# Tuning a minibinder against an AhpC/TSA family protein

The target is an AhpC/TSA family protein from Actinomycetota. Its site combines a helix face with neighboring loops, forming a nonpolar patch bordered by charged side chains.

Target sequence: MTTLPDTSNTLVSEQALTAPPVPTQPAPSLEVDLVGGGRFVLADSTPKNFTLVVFYRGLHCPISRGFLAQLDRALGELAGLGVEVVAVSGDDEDRANQSVVEWGIDHLRVGYGHSVSSMREWGLSVSKGIKDSEPDYFGEPGVFLIKPDGTVFMVALNSMPAAHPRIEDLVGTIRFFVERDYPARGDA

Starting minibinder, 87 residues: SKYSKAAKRRYMELWMDAFKRYVVTPRSDDQAAELAKFVLEEVGLVAADDEELIEELERFIVSVAKEAGYDEEKVREAIREFRRELQ

Every structure and binding outcome here comes from prediction, and nothing has been measured. Each trial modifies the working design, meaning the best so far, and is compared with it. Replaced residues always belong to the binder.

## Trial 1: Thr25Gln, Arg27Thr, Gln31Trp

Thr25, ending helix 1, touches target Gly66, Ala69 and Gln70. Loop residue Arg27 meets target Gly104, and Gln31 in helix 2 hydrogen-bonds to target Arg65 and Glu102. The combination underperforms in silico.

Gln25 hydrogen-bonds to target Gln70 and Arg73, and Thr27 to Arg65. Trp31 covers target Pro62, Arg65 and Gly66, but binder Leu35 loses Pro62. That loss, plus the missing Gln31 bonds, may outweigh the gains.

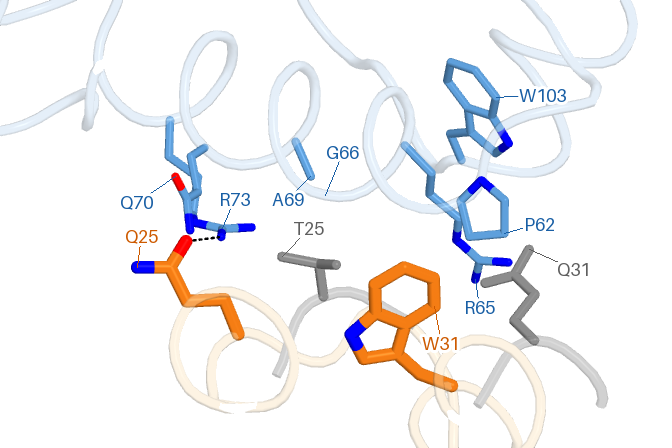
Thr25Gln and Gln31Trp, with old side chains gray, new ones orange and target residues, including Pro62, Arg65 and Gln70, blue. These views use one predicted model apiece and draw its polar contacts as dashes; only those that persist from model to model count as bonds in the text.

## Trial 2: Leu14Phe, Thr25Trp, Gln31Leu

Leu14 in helix 1 touches target Ala162, Thr25 rests against the target helix, and Gln31 bonds to target Arg65 and Glu102. Predicted affinity decreases sharply.

Phe14 adds target Met160, Trp25 reaches Phe67, and Leu31 makes no hydrogen bonds. The binder shifts, and its Asp17 loses a salt bridge to target Arg166, possibly because the added bulk fits the original pose poorly.

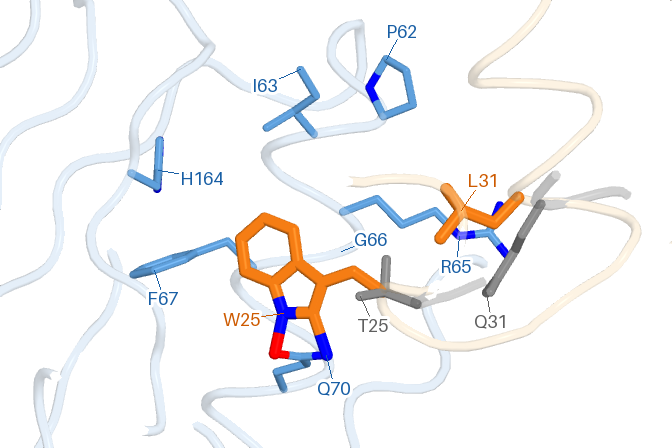
Thr25Trp and Gln31Leu near target Pro62, Arg65 and Phe67, with the old binder laid onto the new pose.

## Trial 3: Val23Ile, Lys37Leu

Neither Val23 in helix 1 nor Lys37 in helix 2 consistently touches the target. The pair is computed to be favorable and is carried forward.

The new residues also stay off the target, so contacts do not explain the gain. Better packing within the binder is one possibility.

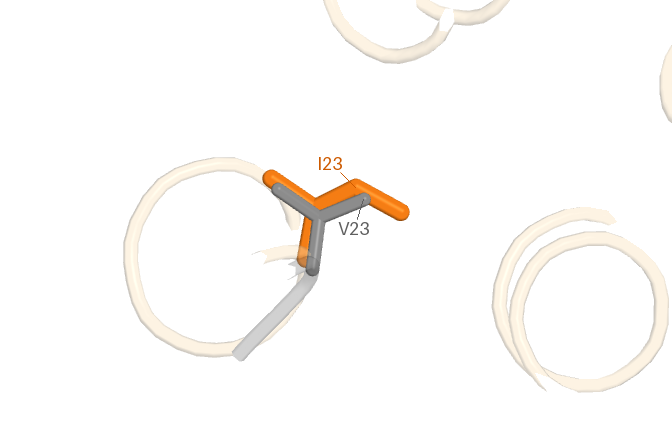
Val23Ile, with no target residue close enough to draw.

## Trial 4: Tyr3Leu, Thr25Tyr, Arg27Thr

Tyr3 lies in a loop outside the interface, and Thr25 meets the target helix. Arg27 now lies against target Trp103 and Gly104 and bonds to the Val101 backbone. The modelled interface deteriorates badly.

Tyr25 hydrogen-bonds to target Gln70, which binder Tyr22 stops touching. Leu3 and Thr27 have no lasting target contacts. Losing the loop's anchor plausibly contributes.

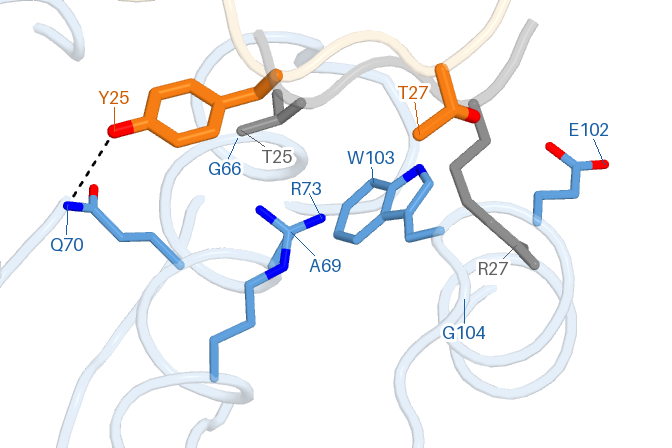
Thr25Tyr and Arg27Thr beside target Gln70, Trp103 and Gly104.

## Trial 5: Leu14Tyr, Arg27Lys

Leu14 contacts target Met160 and Ala162, while Arg27 bonds to the target's Val101 backbone. This pair is computed to be unfavorable.

Tyr14 adds bonds to the target backbone at Ala162 and Ala163. Lys27 still touches target Trp103 and Gly104, but lacks the backbone bond and sits near Arg73, where repulsion may hurt.

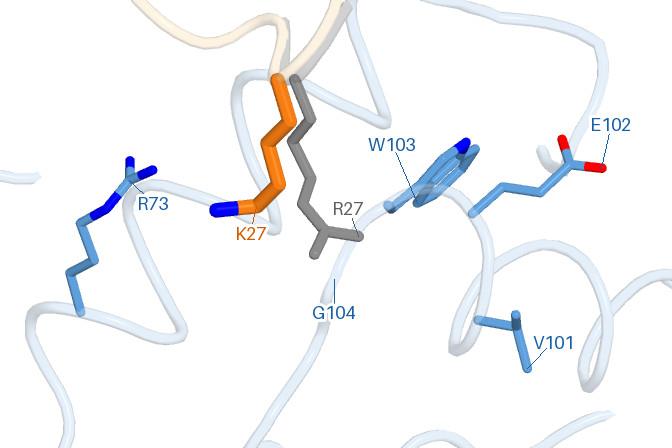
Arg27Lys with target Arg73 and Val101 through Gly104.

## Trial 6: Arg21Glu, Glu41Arg, Glu42Asp

Arg21 in helix 1 lies against target Arg166 despite their like charges. Glu41 and Glu42 in helix 2 form salt bridges with target Lys131. The variant underperforms severely in silico.

No reliable pose emerges, so its contacts cannot be read. Reversing one charge and shortening the other acid may disrupt the pairing with Lys131.

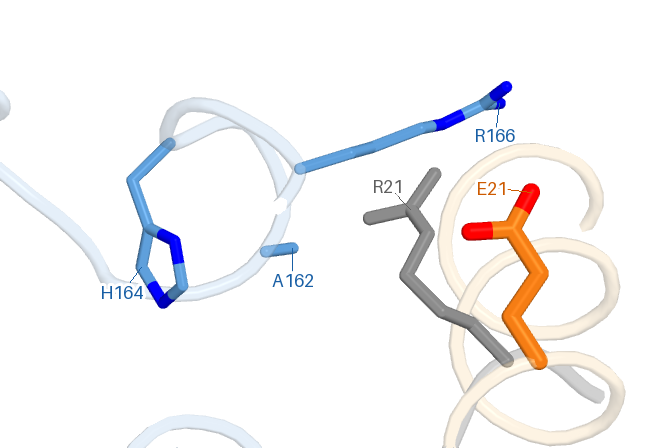
Arg21Glu near target Ala162, His164 and Arg166, with the variant laid onto the earlier pose.

## Trial 7: Thr25Asp

Thr25 sits against target Gly66, Ala69 and Gln70. Predicted affinity is essentially unchanged, so threonine stays.

Asp25 keeps those contacts, adding a hydrogen bond to target Gln70 and a salt bridge to Arg73. The cost of stripping water from the carboxylate may cancel their benefit.

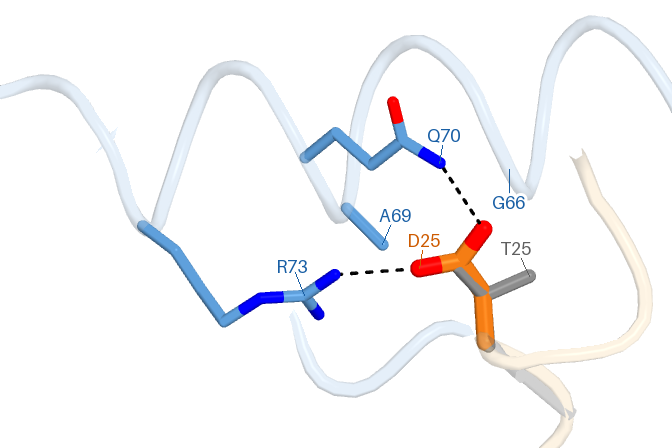
Thr25Asp beside target Gly66, Ala69, Gln70 and Arg73.

## Trial 8: Trp15Tyr, Glu55Arg, Glu67Ala

Trp15 in helix 1 occupies the target patch of Ile63, Met160, Pro161 and Ala162. Glu55 and Glu67, in binder helix 3, have no steady target partners. The modelled interface improves, and all three replacements are kept.

Tyr15 covers the same patch, binder Phe38 gains target Pro161, and Arg55 and Ala67 remain outside the interface. The smaller ring may let helix 2 settle closer.

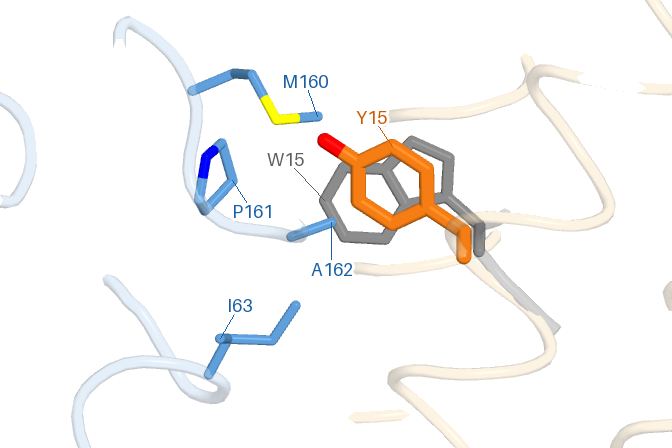
Trp15Tyr against target Ile63, Met160, Pro161 and Ala162.

## Trial 9: Pro26Ala

Pro26, in the loop after helix 1, only grazes target Arg65. Alanine outperforms it in silico and joins the working design.

Ala26 makes equally little contact, leaving the gain unexplained. Releasing proline's backbone constraint might help the loop fit.

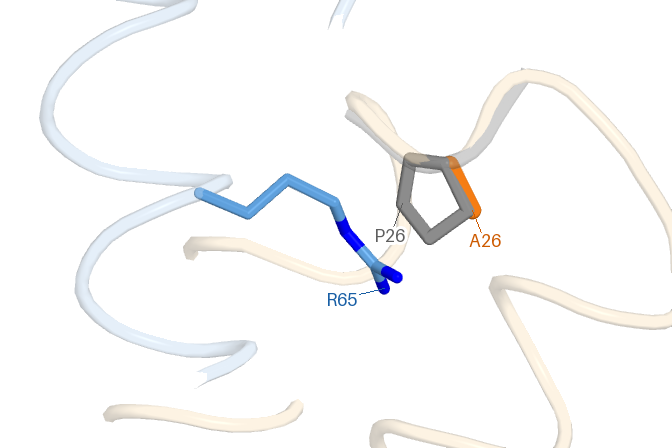
Pro26Ala near target Arg65.

## Trial 10: Arg21Ser, Glu34Gln, Leu35Ala

Arg21 touches target Arg166, bonds through its backbone to Gln70, and now pairs with Glu168. In helix 2, Glu34 bridges to target Arg65 and Leu35 contacts target Pro62. Predicted affinity decreases steeply.

Ser21 retains only the backbone bond, Gln34 meets Pro62, and Ala35 scarcely reaches the target. Lost salt bridges and thinner nonpolar contact could both contribute.

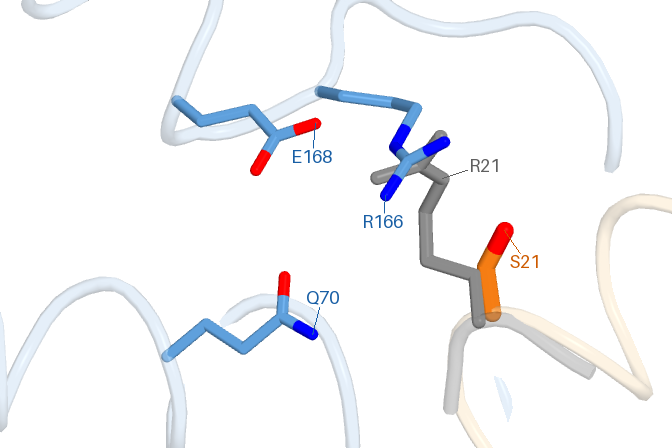
Arg21Ser with target Gln70, Arg166 and Glu168.

## Trial 11: Tyr15Trp

Tyr15 nestles among target Ile63, Met160, Pro161 and Ala162. Restoring tryptophan is computed to be unfavorable.

Trp15 touches the same residues, so the difference may lie in how the ring fits. This isolated reversal supports a role for tyrosine in the gain of trial 8.

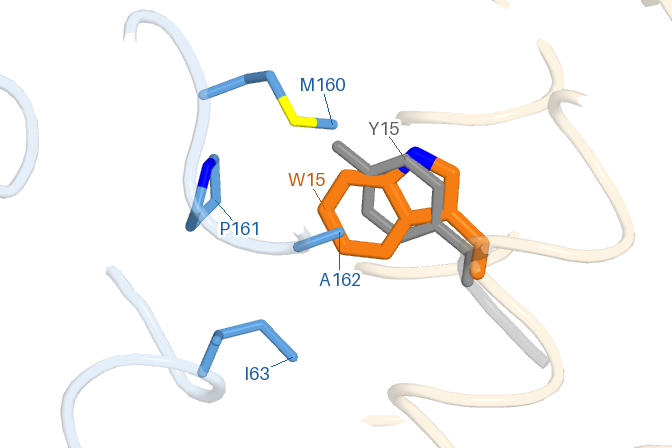
Tyr15Trp against target Ile63, Met160, Pro161 and Ala162.

## Trial 12: Asp17Ser

Asp17 in helix 1 forms a salt bridge with target Arg166. Predicted affinity holds about level, and aspartate remains.

Ser17 merely brushes Arg166, suggesting that this bridge contributes little overall.

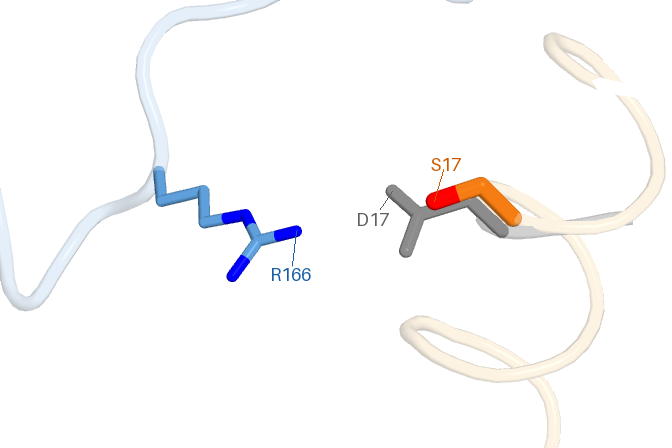
Asp17Ser near target Arg166.

## Trial 13: Glu34Asp

Glu34 pairs with target Arg65. Shortening it is computed to be roughly neutral, and the working design stands.

Asp34 loses the bridge and only skims target Pro62 and Arg65. This hints that the drop in trial 10 owes more to position 21 or 35.

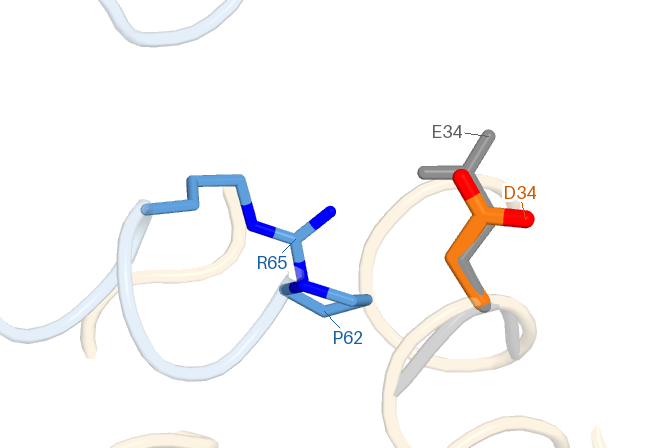
Glu34Asp near target Pro62 and Arg65.

## Trial 14: Thr25Ser

Thr25 contacts target Gly66, Ala69 and Gln70. Serine performs about equally in silico and is not adopted.

Ser25 exchanges that packing for a hydrogen bond to Gln70, apparently an even trade.

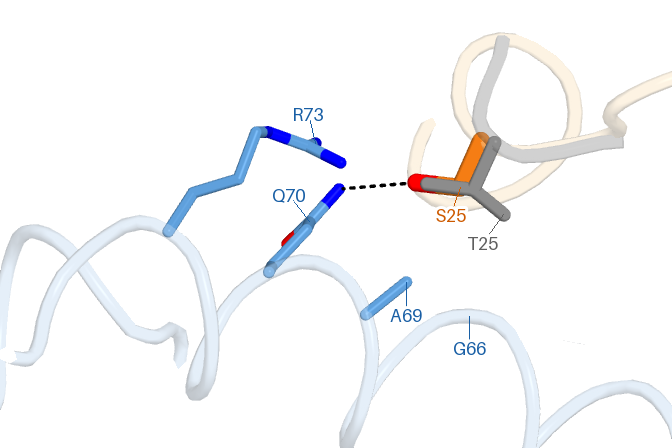
Thr25Ser beside target Gly66, Ala69, Gln70 and Arg73.

## Trial 15: Asp17Asn, Arg27Tyr, Glu42Ile

Asp17 and Glu42 bridge to target Arg166 and Lys131 respectively, while Arg27 now bonds to the target's Glu102 backbone. The modelled interface deteriorates greatly.

Asn17 loses steady contact, Tyr27 touches target Trp103 and Gly104 without the bond, and Ile42 meets target Pro161. Since position 17 tolerates serine, the other two replacements are likelier causes.

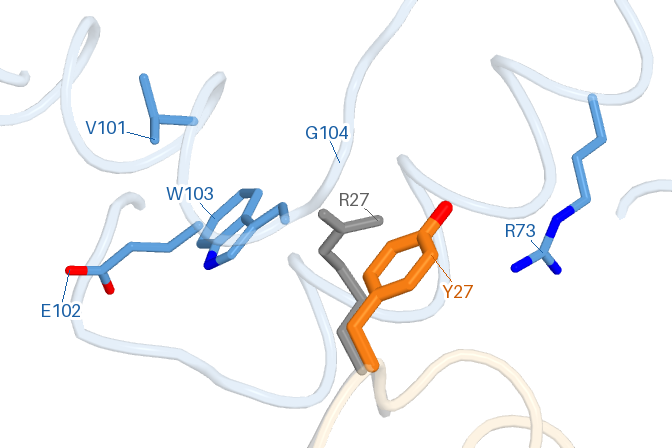
Arg27Tyr with target Arg73 and Val101 through Gly104.

## Trial 16: Leu14Gln

Leu14 leans on target Met160 and Ala162. Predicted affinity hardly moves, so leucine is retained.

Gln14 keeps only Met160, suggesting that this position need not be strictly nonpolar.

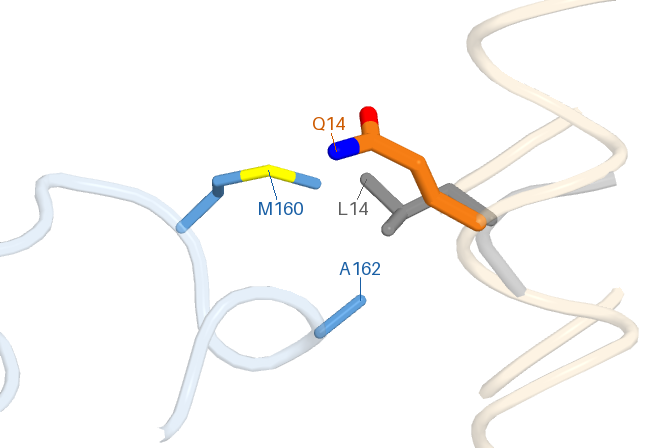
Leu14Gln near target Met160 and Ala162.

## The final design

The best design comes from trial 9 and carries Trp15Tyr, Val23Ile, Pro26Ala, Lys37Leu, Glu55Arg and Glu67Ala. It far outperforms the start in silico, with a confidently predicted interface.

Final sequence: SKYSKAAKRRYMELYMDAFKRYIVTARSDDQAAELALFVLEEVGLVAADDEELIRELERFIVSVAKAAGYDEEKVREAIREFRRELQ

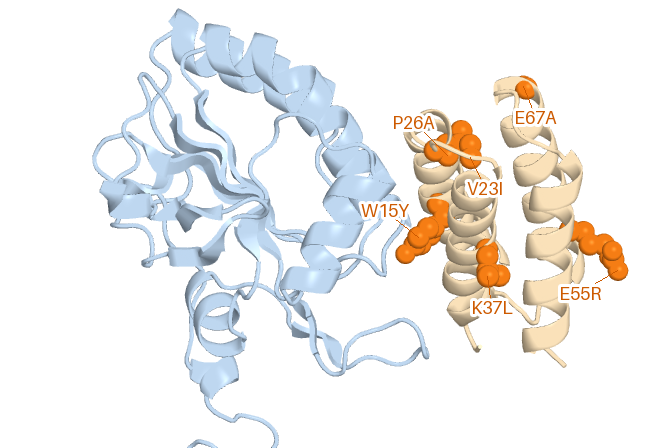
The final complex, with the target pale blue, the binder pale orange and side chains differing from the start as orange spheres.

## What this target wants

The predictions favor an aromatic and aliphatic center. Binder Tyr15, Tyr22, Leu35 and Phe38 cover target Pro62, Ile63, Phe67 and Met160 through Ala162. Of these, only position 15 is tested alone, and tyrosine is preferred to tryptophan.

Around that center, the models favor keeping binder Arg21 near target Glu168, Arg27 and Gln31 bonded to the target backbone around Glu102, and Glu41 and Glu42 beside target Lys131. That evidence comes from combined replacements. Salt bridges are not all equal, as those from binder positions 17 and 34 each appear dispensable.

Small polar residues suit binder position 25 in the models, alanine is favored over proline at 26, and changes outside the interface can help. The predictions argue against combinations that enlarge position 25, replace Arg27 or disturb the binder's acidic pair facing target Lys131.